# Remodelling a Helical Minibinder Against a DUF177 Protein

The starting design is a 63-residue minibinder whose two helices lie against a DUF177 domain-containing protein from Bacteroidota.

Target sequence: MKALKPFNIAFVGLSGGEHEFNFELDDNFFACFEGSEIVKAKLKGKLILNKKSNMMDLDFYIDGQVELECDRCLEPFWHTMDLHRALYVKYGDRREEQSDEVTIIPATESHIEVAQYFYEFIALGLPAKKVHDEDETGTPECDPTIISQIEKYMPGKGDKSESKDDKPSDGRWDALKDIKFN

Starting binder: VSRKSKRKRLRRMIKMRKVFFELKRAAKKILKRALKEGDEELAKIAAEMLNIIMEAKHEFEKQ

A model of the two together, with the target as the first chain:
Amino acid sequence: MKALKPFNIAFVGLSGGEHEFNFELDDNFFACFEGSEIVKAKLKGKLILNKKSNMMDLDFYIDGQVELECDRCLEPFWHTMDLHRALYVKYGDRREEQSDEVTIIPATESHIEVAQYFYEFIALGLPAKKVHDEDETGTPECDPTIISQIEKYMPGKGDKSESKDDKPSDGRWDALKDIKFN
Amino acid sequence: VSRKSKRKRLRRMIKMRKVFFELKRAAKKILKRALKEGDEELAKIAAEMLNIIMEAKHEFEKQ
């Protein structure tokens, strides 16, 4: 993939110490990952590669926004991300994932592909429940008319559906008659 | 030592998140169509599908 070309880091020629690499993690980046739930993004990625005697410390920094679908109102919203993840790369005889934070690559390798790590860290950094943020007053930024329509059709926590005699008296049904979808 | 890293478990979690996203998207399309057509019965069914999918996703991710 052309968009992932800059993510293949040539580390063999680097001097000892820290090296910084910067990436745009945008729509084109996520398009390279089949089935990504992220389509639109405005993320900046930074990799600090610290080359040591027998290993490299890779520190991944990801900040910006991704567009997610709200689990509450089902409409898109921009979610803010600010992540830091570490990966320790050691040299050995063969490729091996020693742990989630430690990987071994053959000493004969000259490049390390970091795009998959960025993608995985972003995907795992997404919240379990994806909902609009609250504004400065603590109010969710969901469209209240859409919320009221969805809540009317969501199953209640109660197991009884005998609310037919308990008609809503607050007039919310009347308000729904005037709402236009689309 | 467990070389079967949490990363392999994380990759499974990513695949499952993709599956739940696809299911949610499909159910949401049905709901939107039902609301546009004024089909209240279908809308209730689609909303129930969404709730089930979201509850299942939540339970999966607690692990």

The first helix presents basic side chains to acidic patches: binder R7 and R11 reach target E97, with R11 also engaging target E120, while binder K24, K28 and K32 pair with target E69, D71 and E75. Binder L10 and I14 rest on the target helix bearing A123 and L124, and the second helix leans on target Y153 and M154.

All structures and effects on binding are computed, and none has been tested experimentally. Each step mutates the parent, the best binder so far, and is compared with it.

## Step 1: L35M/A47L

Binder L35 touches target Y153, and binder A47 touches target Y153 and M154. Predicted binding is essentially unchanged, so the parent stays. Both new side chains reach target I150, and the methionine also meets target Q149. However, the binder shifts and its K24 loses a salt bridge to target E69, which may offset the added packing.

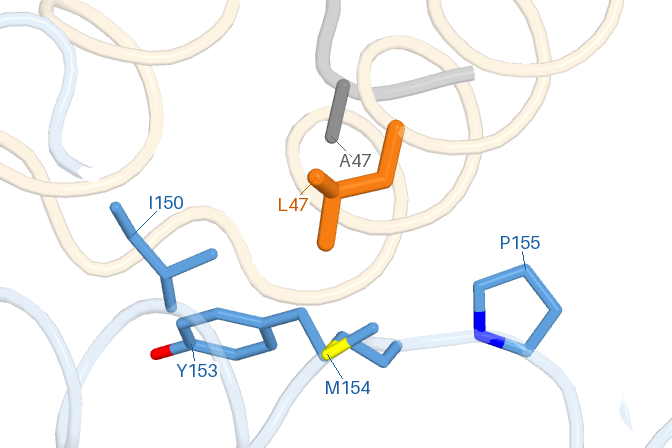
A47L near target I150, Y153, M154 and P155, with the old side chain gray, the new one orange and target residues blue. In every panel, a dashed line is a polar contact in that particular model; the text follows the consensus of the predictions, so the two can differ.

## Step 2: K6E/K18E

Binder K6 hydrogen-bonds through its backbone to target D100, while binder K18 rests on target G35. The modelled interaction gets stronger, and both mutations are kept. Binder E18 gains a hydrogen bond to target Y119. Since binder E6 sits near the like-charged target D100, position 18 seems the likelier contributor, although neither mutation is isolated.

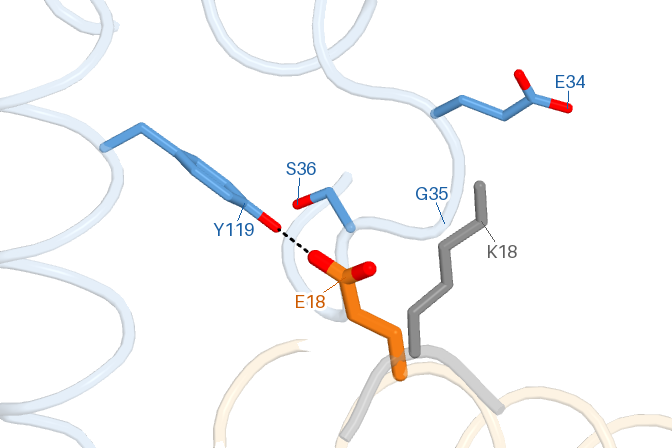
K18E beside target E34, G35, S36 and Y119.

## Step 3: I14F/K44R

Binder I14 nestles against target E120, A123 and L124, and binder K44 against target Y153. The variant scores below the parent and is dropped. It cannot be placed reliably on the target, so its contacts are unknown; a phenyl ring may be too bulky for the isoleucine site.

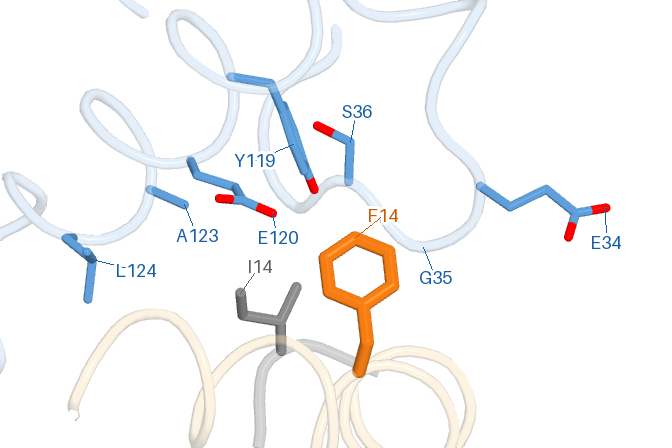
I14F among target residues including Y119, E120, A123 and L124.

## Step 4: F21R/A56W

Binder F21 lies over target S36 and E37, and binder A56 meets target W173. This pair is computed to be unfavorable and is discarded. The binding arrangement is again uncertain. Tryptophan in place of a small alanine could cause crowding, but no dependable contacts confirm this.

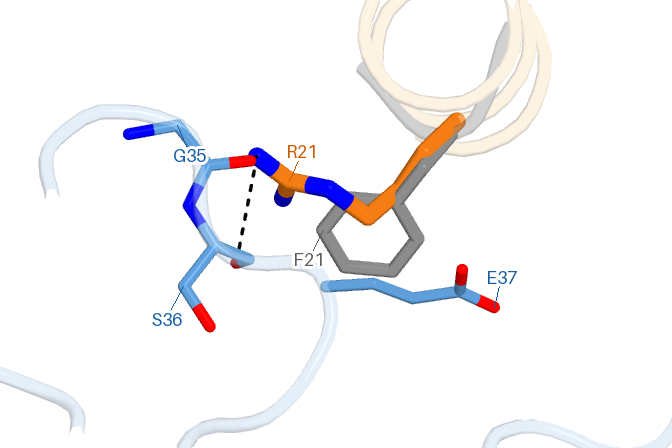
F21R next to target G35, S36 and E37.

## Step 5: E6I/L35N

Binder E6 neighbors the acidic target D100, while binder L35 leans on target Y153. Predicted binding is weaker, and the parent stands. Neither replacement holds a steady contact, and the binder shifts, losing packing against target E69 and P155. A short, polar asparagine is plausibly a poor substitute for leucine beside an aromatic ring.

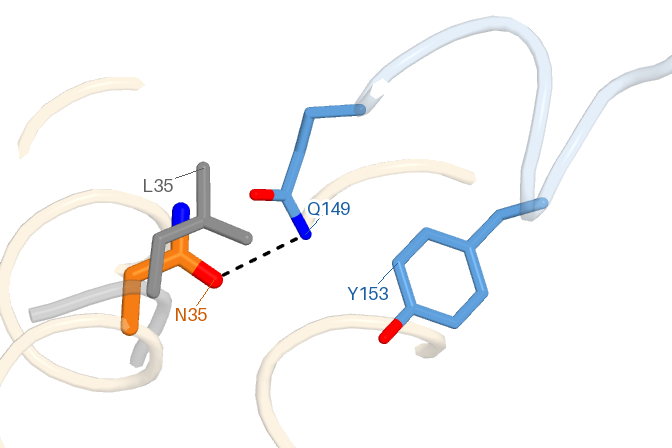
L35N with target Q149 and Y153.

## Step 6: E6R/E48K

Two binder glutamates become basic: E6, near target D100, and E48, which has no consistent partner. The variant scores level with the parent and is not adopted. Binder R6 only grazes target D100, and the new lysine remains unengaged. Reversing a charge apparently achieves little here without a stable pairing.

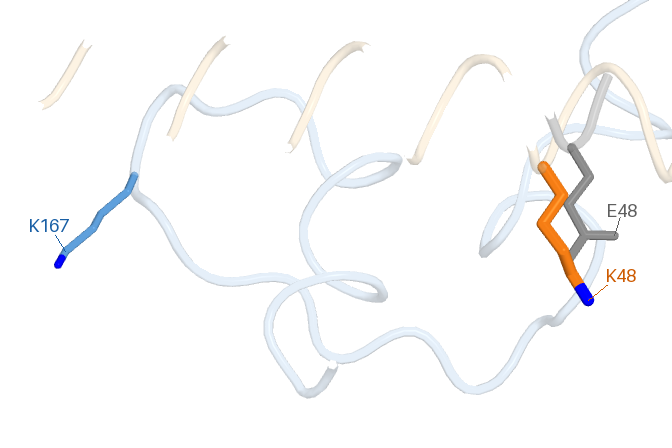
E48K and target K167.

## Step 7: K4R/L10M

Binder K4 brushes target E97 and Q98, and binder L10 contacts target L124. The modelled interaction hardly changes, leaving the parent in place. The arginine stays peripheral, while the methionine adds target D100; elsewhere, binder K44 leaves target Y153. Both substitutions preserve side-chain character, which may explain their tolerance.

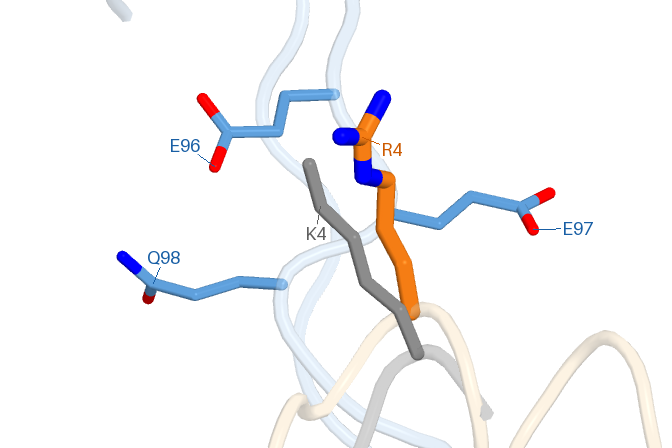
K4R alongside target E96, E97 and Q98.

## Step 8: R7H/K44L

Binder R7 forms a salt bridge with target E120 and a hydrogen bond to the backbone of target D100; binder K44 touches target Y153. The variant is predicted to bind worse and is set aside. Histidine hydrogen-bonds to target E97 but loses both of those arginine interactions, probably because it is shorter and mostly uncharged. The leucine finds no lasting contact and may share responsibility.

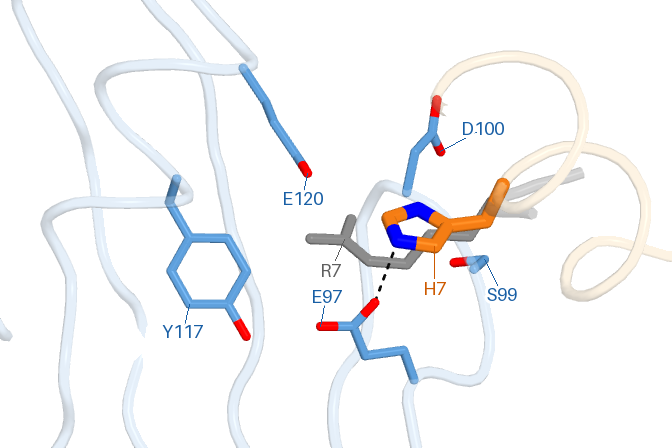
R7H amid target E97, S99, D100, Y117 and E120.

## Step 9: K4Q/R7H

Binder R7, which links target D100 and E120, now changes together with binder K4, which skims target E97 and Q98. The modelled interaction gets weaker, so the parent remains. Glutamine makes only glancing contacts, and histidine again settles on target E97, S99 and D100 without the salt bridge. Two declines sharing R7H suggest that the arginine matters.

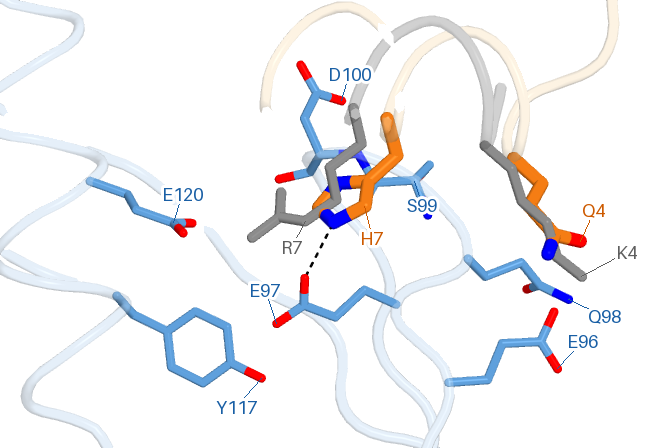
K4Q/R7H with target E96 through D100, Y117 and E120.

## Step 10: E6N/F21S

Binder E6 sits near target D100, and binder F21 covers target S36 and E37. Predicted binding is stronger, making this the new parent. Asparagine lightly touches target S99 and D100, serine retains target E37, and binder R7 gains packing against target Y117. Relief of charge repulsion and removal of an aromatic ring from a polar loop could each help.

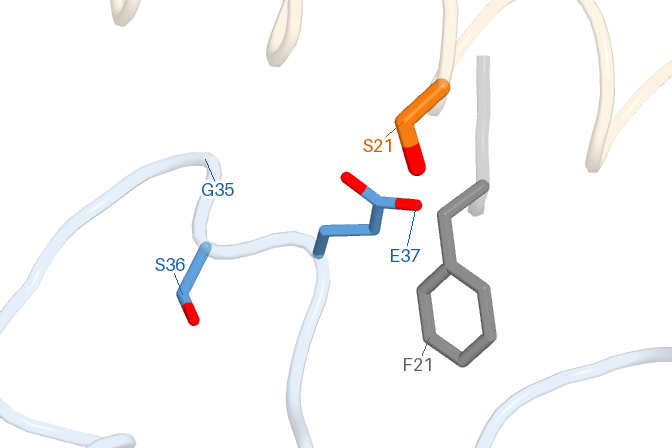
F21S beside target G35, S36 and E37.

## Step 11: S21D/E40D

Binder S21 contacts target E37, and binder E40 contacts target Y153. The combination is computed to be unfavorable and is not kept. Binder D40 adds a hydrogen bond to that tyrosine, but binder D21 brings a like charge to target E37, and binder K57 loses its hydrogen bond to target A128. Either mutation could account for the decline.

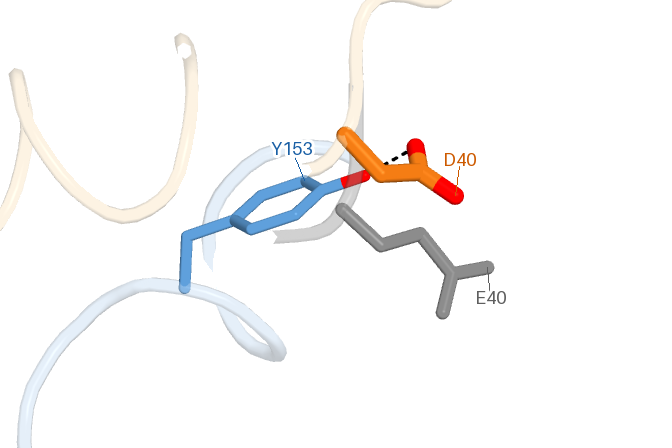
E40D against target Y153.

## Step 12: A47L/K57Q

Binder A47 touches target Y153 and M154. Binder K57 hydrogen-bonds to the backbone of target A128 but lies near the positive target K130. This variant scores above the parent and replaces it. Leucine spans target I150, Y153 and W173, glutamine only brushes target A128, and binder E48 gains a salt bridge to target R172. Fuller hydrophobic packing and reduced repulsion are both plausible causes.

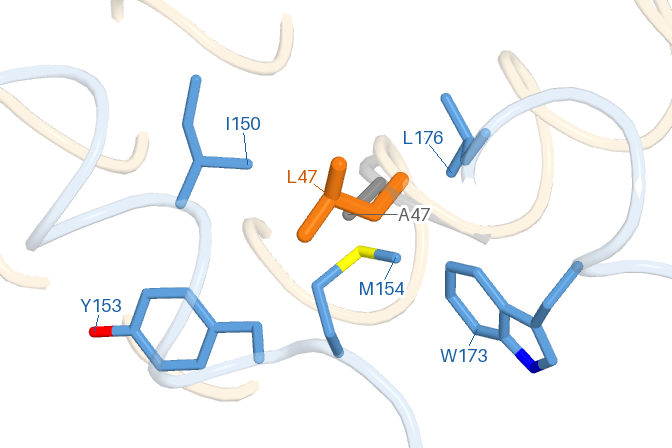
A47L among target I150, Y153, M154, W173 and L176.

## Step 13: R11H/E18A

Binder R11 forms salt bridges with target E97 and E120, while binder E18 touches target G35 and hydrogen-bonds to target Y119. The design is predicted to bind worse, and the parent is retained. Both replacements make only faint contact, and binder R7 lets go of target D100 while pairing with target E97. The shorter side chains probably cannot sustain this polar network.

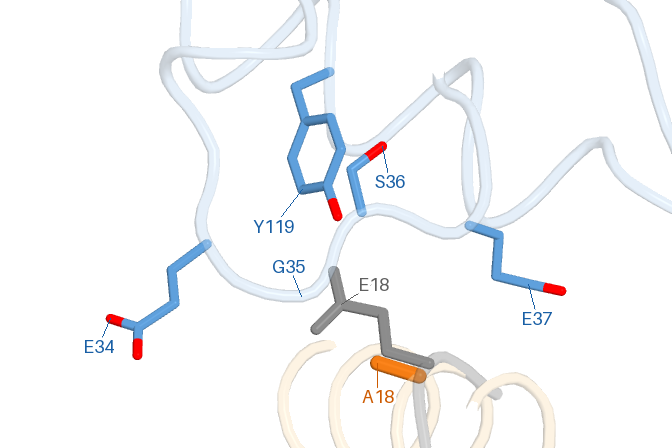
E18A near target E34 through E37 and Y119.

## Step 14: R7M/A43W

Binder R7 engages target E97, D100, Y117 and E120, and binder A43 lies against target Y153. Predicted binding is far weaker, and both mutations are rejected. Methionine rests on target S99 and D100 without a salt bridge. Tryptophan reaches target I150, M154 and L176, but the binder shifts and its L47 loses target I150 and W173. Disturbing both ends of the interface may explain so large a decline.

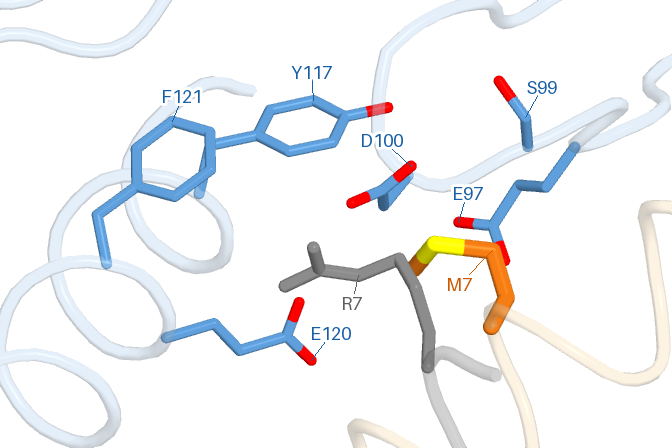
R7M with target E97, S99, D100, Y117, E120 and F121.

## Step 15: S21D/L35M

Binder S21 rests on target E37, and binder L35 on target Y153. The pair is computed to be favorable and is carried forward. Methionine extends to target Q149 and I150, while binder L47 adds target M154. The aspartate again faces the like-charged target E37, so improved packing is the likelier explanation. Since L35M/A47L is neutral in step 1, any such benefit appears to depend on the surrounding sequence.

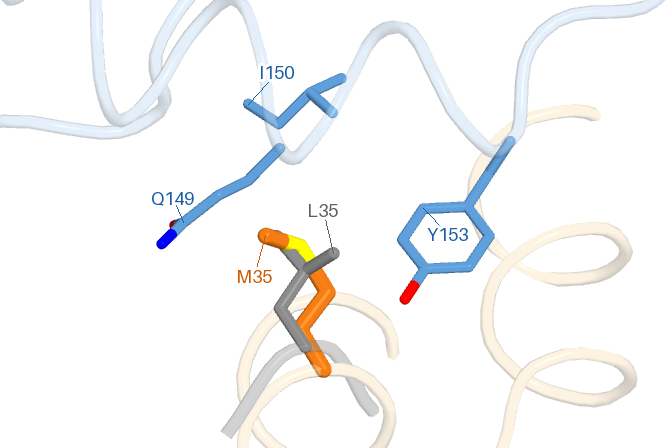
L35M against target Q149, I150 and Y153.

## Step 16: S5H/R17V

Binder S5 hydrogen-bonds to target D100, and binder R17 to the backbone of target A123, L124 and L126. The modelled interaction gets weaker, and the parent is kept. Histidine has no stable partner, and valine scarcely reaches target A123. New salt bridges elsewhere apparently fail to make up for the lost hydrogen bonds, which a valine side chain cannot donate.

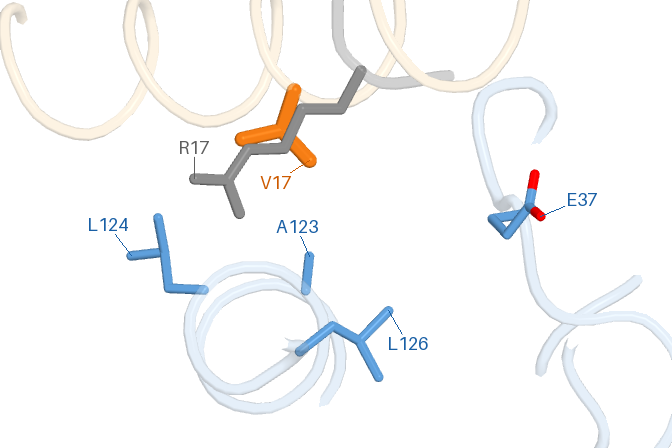
R17V near target E37, A123, L124 and L126.

## The resulting design and the target's preferences

The best design comes from step 15. It carries K6N/K18E/F21D/L35M/A47L/K57Q and is predicted to bind far better than the start, with a confidently modelled interface.

Final binder: VSRKSNRKRLRRMIKMREVFDELKRAAKKILKRAMKEGDEELAKIALEMLNIIMEAQHEFEKQ

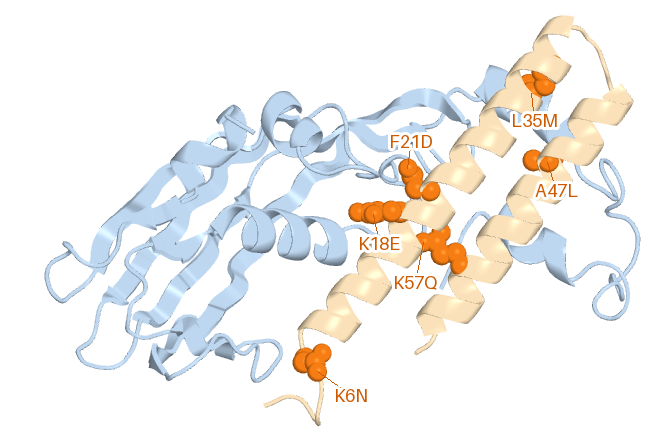
The final complex, with the target pale blue, the binder pale orange and side chains that differ from the start as orange spheres.

Along the first helix, the predictions favor long polar side chains with specific partners: arginines at binder positions 7 and 11 for the acidic target patch of E97, D100 and E120, arginine at 17 for the target backbone, and glutamate at 18 for target Y119. Binder I14 supplies compact hydrophobic packing, while the unmutated binder K24, K28 and K32 pair with target E69 and D71.

Around target I150, Y153, M154 and W173, they favor flexible, moderately sized hydrophobic residues, namely binder M35 and L47. Neutral amides suit binder positions 6 and 57, and position 21 accepts a small polar or acidic residue.

The predictions disfavor replacing the arginines at 7, 11 and 17 with shorter or uncharged residues, putting asparagine at 35, and introducing large aromatics at 14, 43 or 56. Because every step changes two residues, these preferences for single positions remain inferences.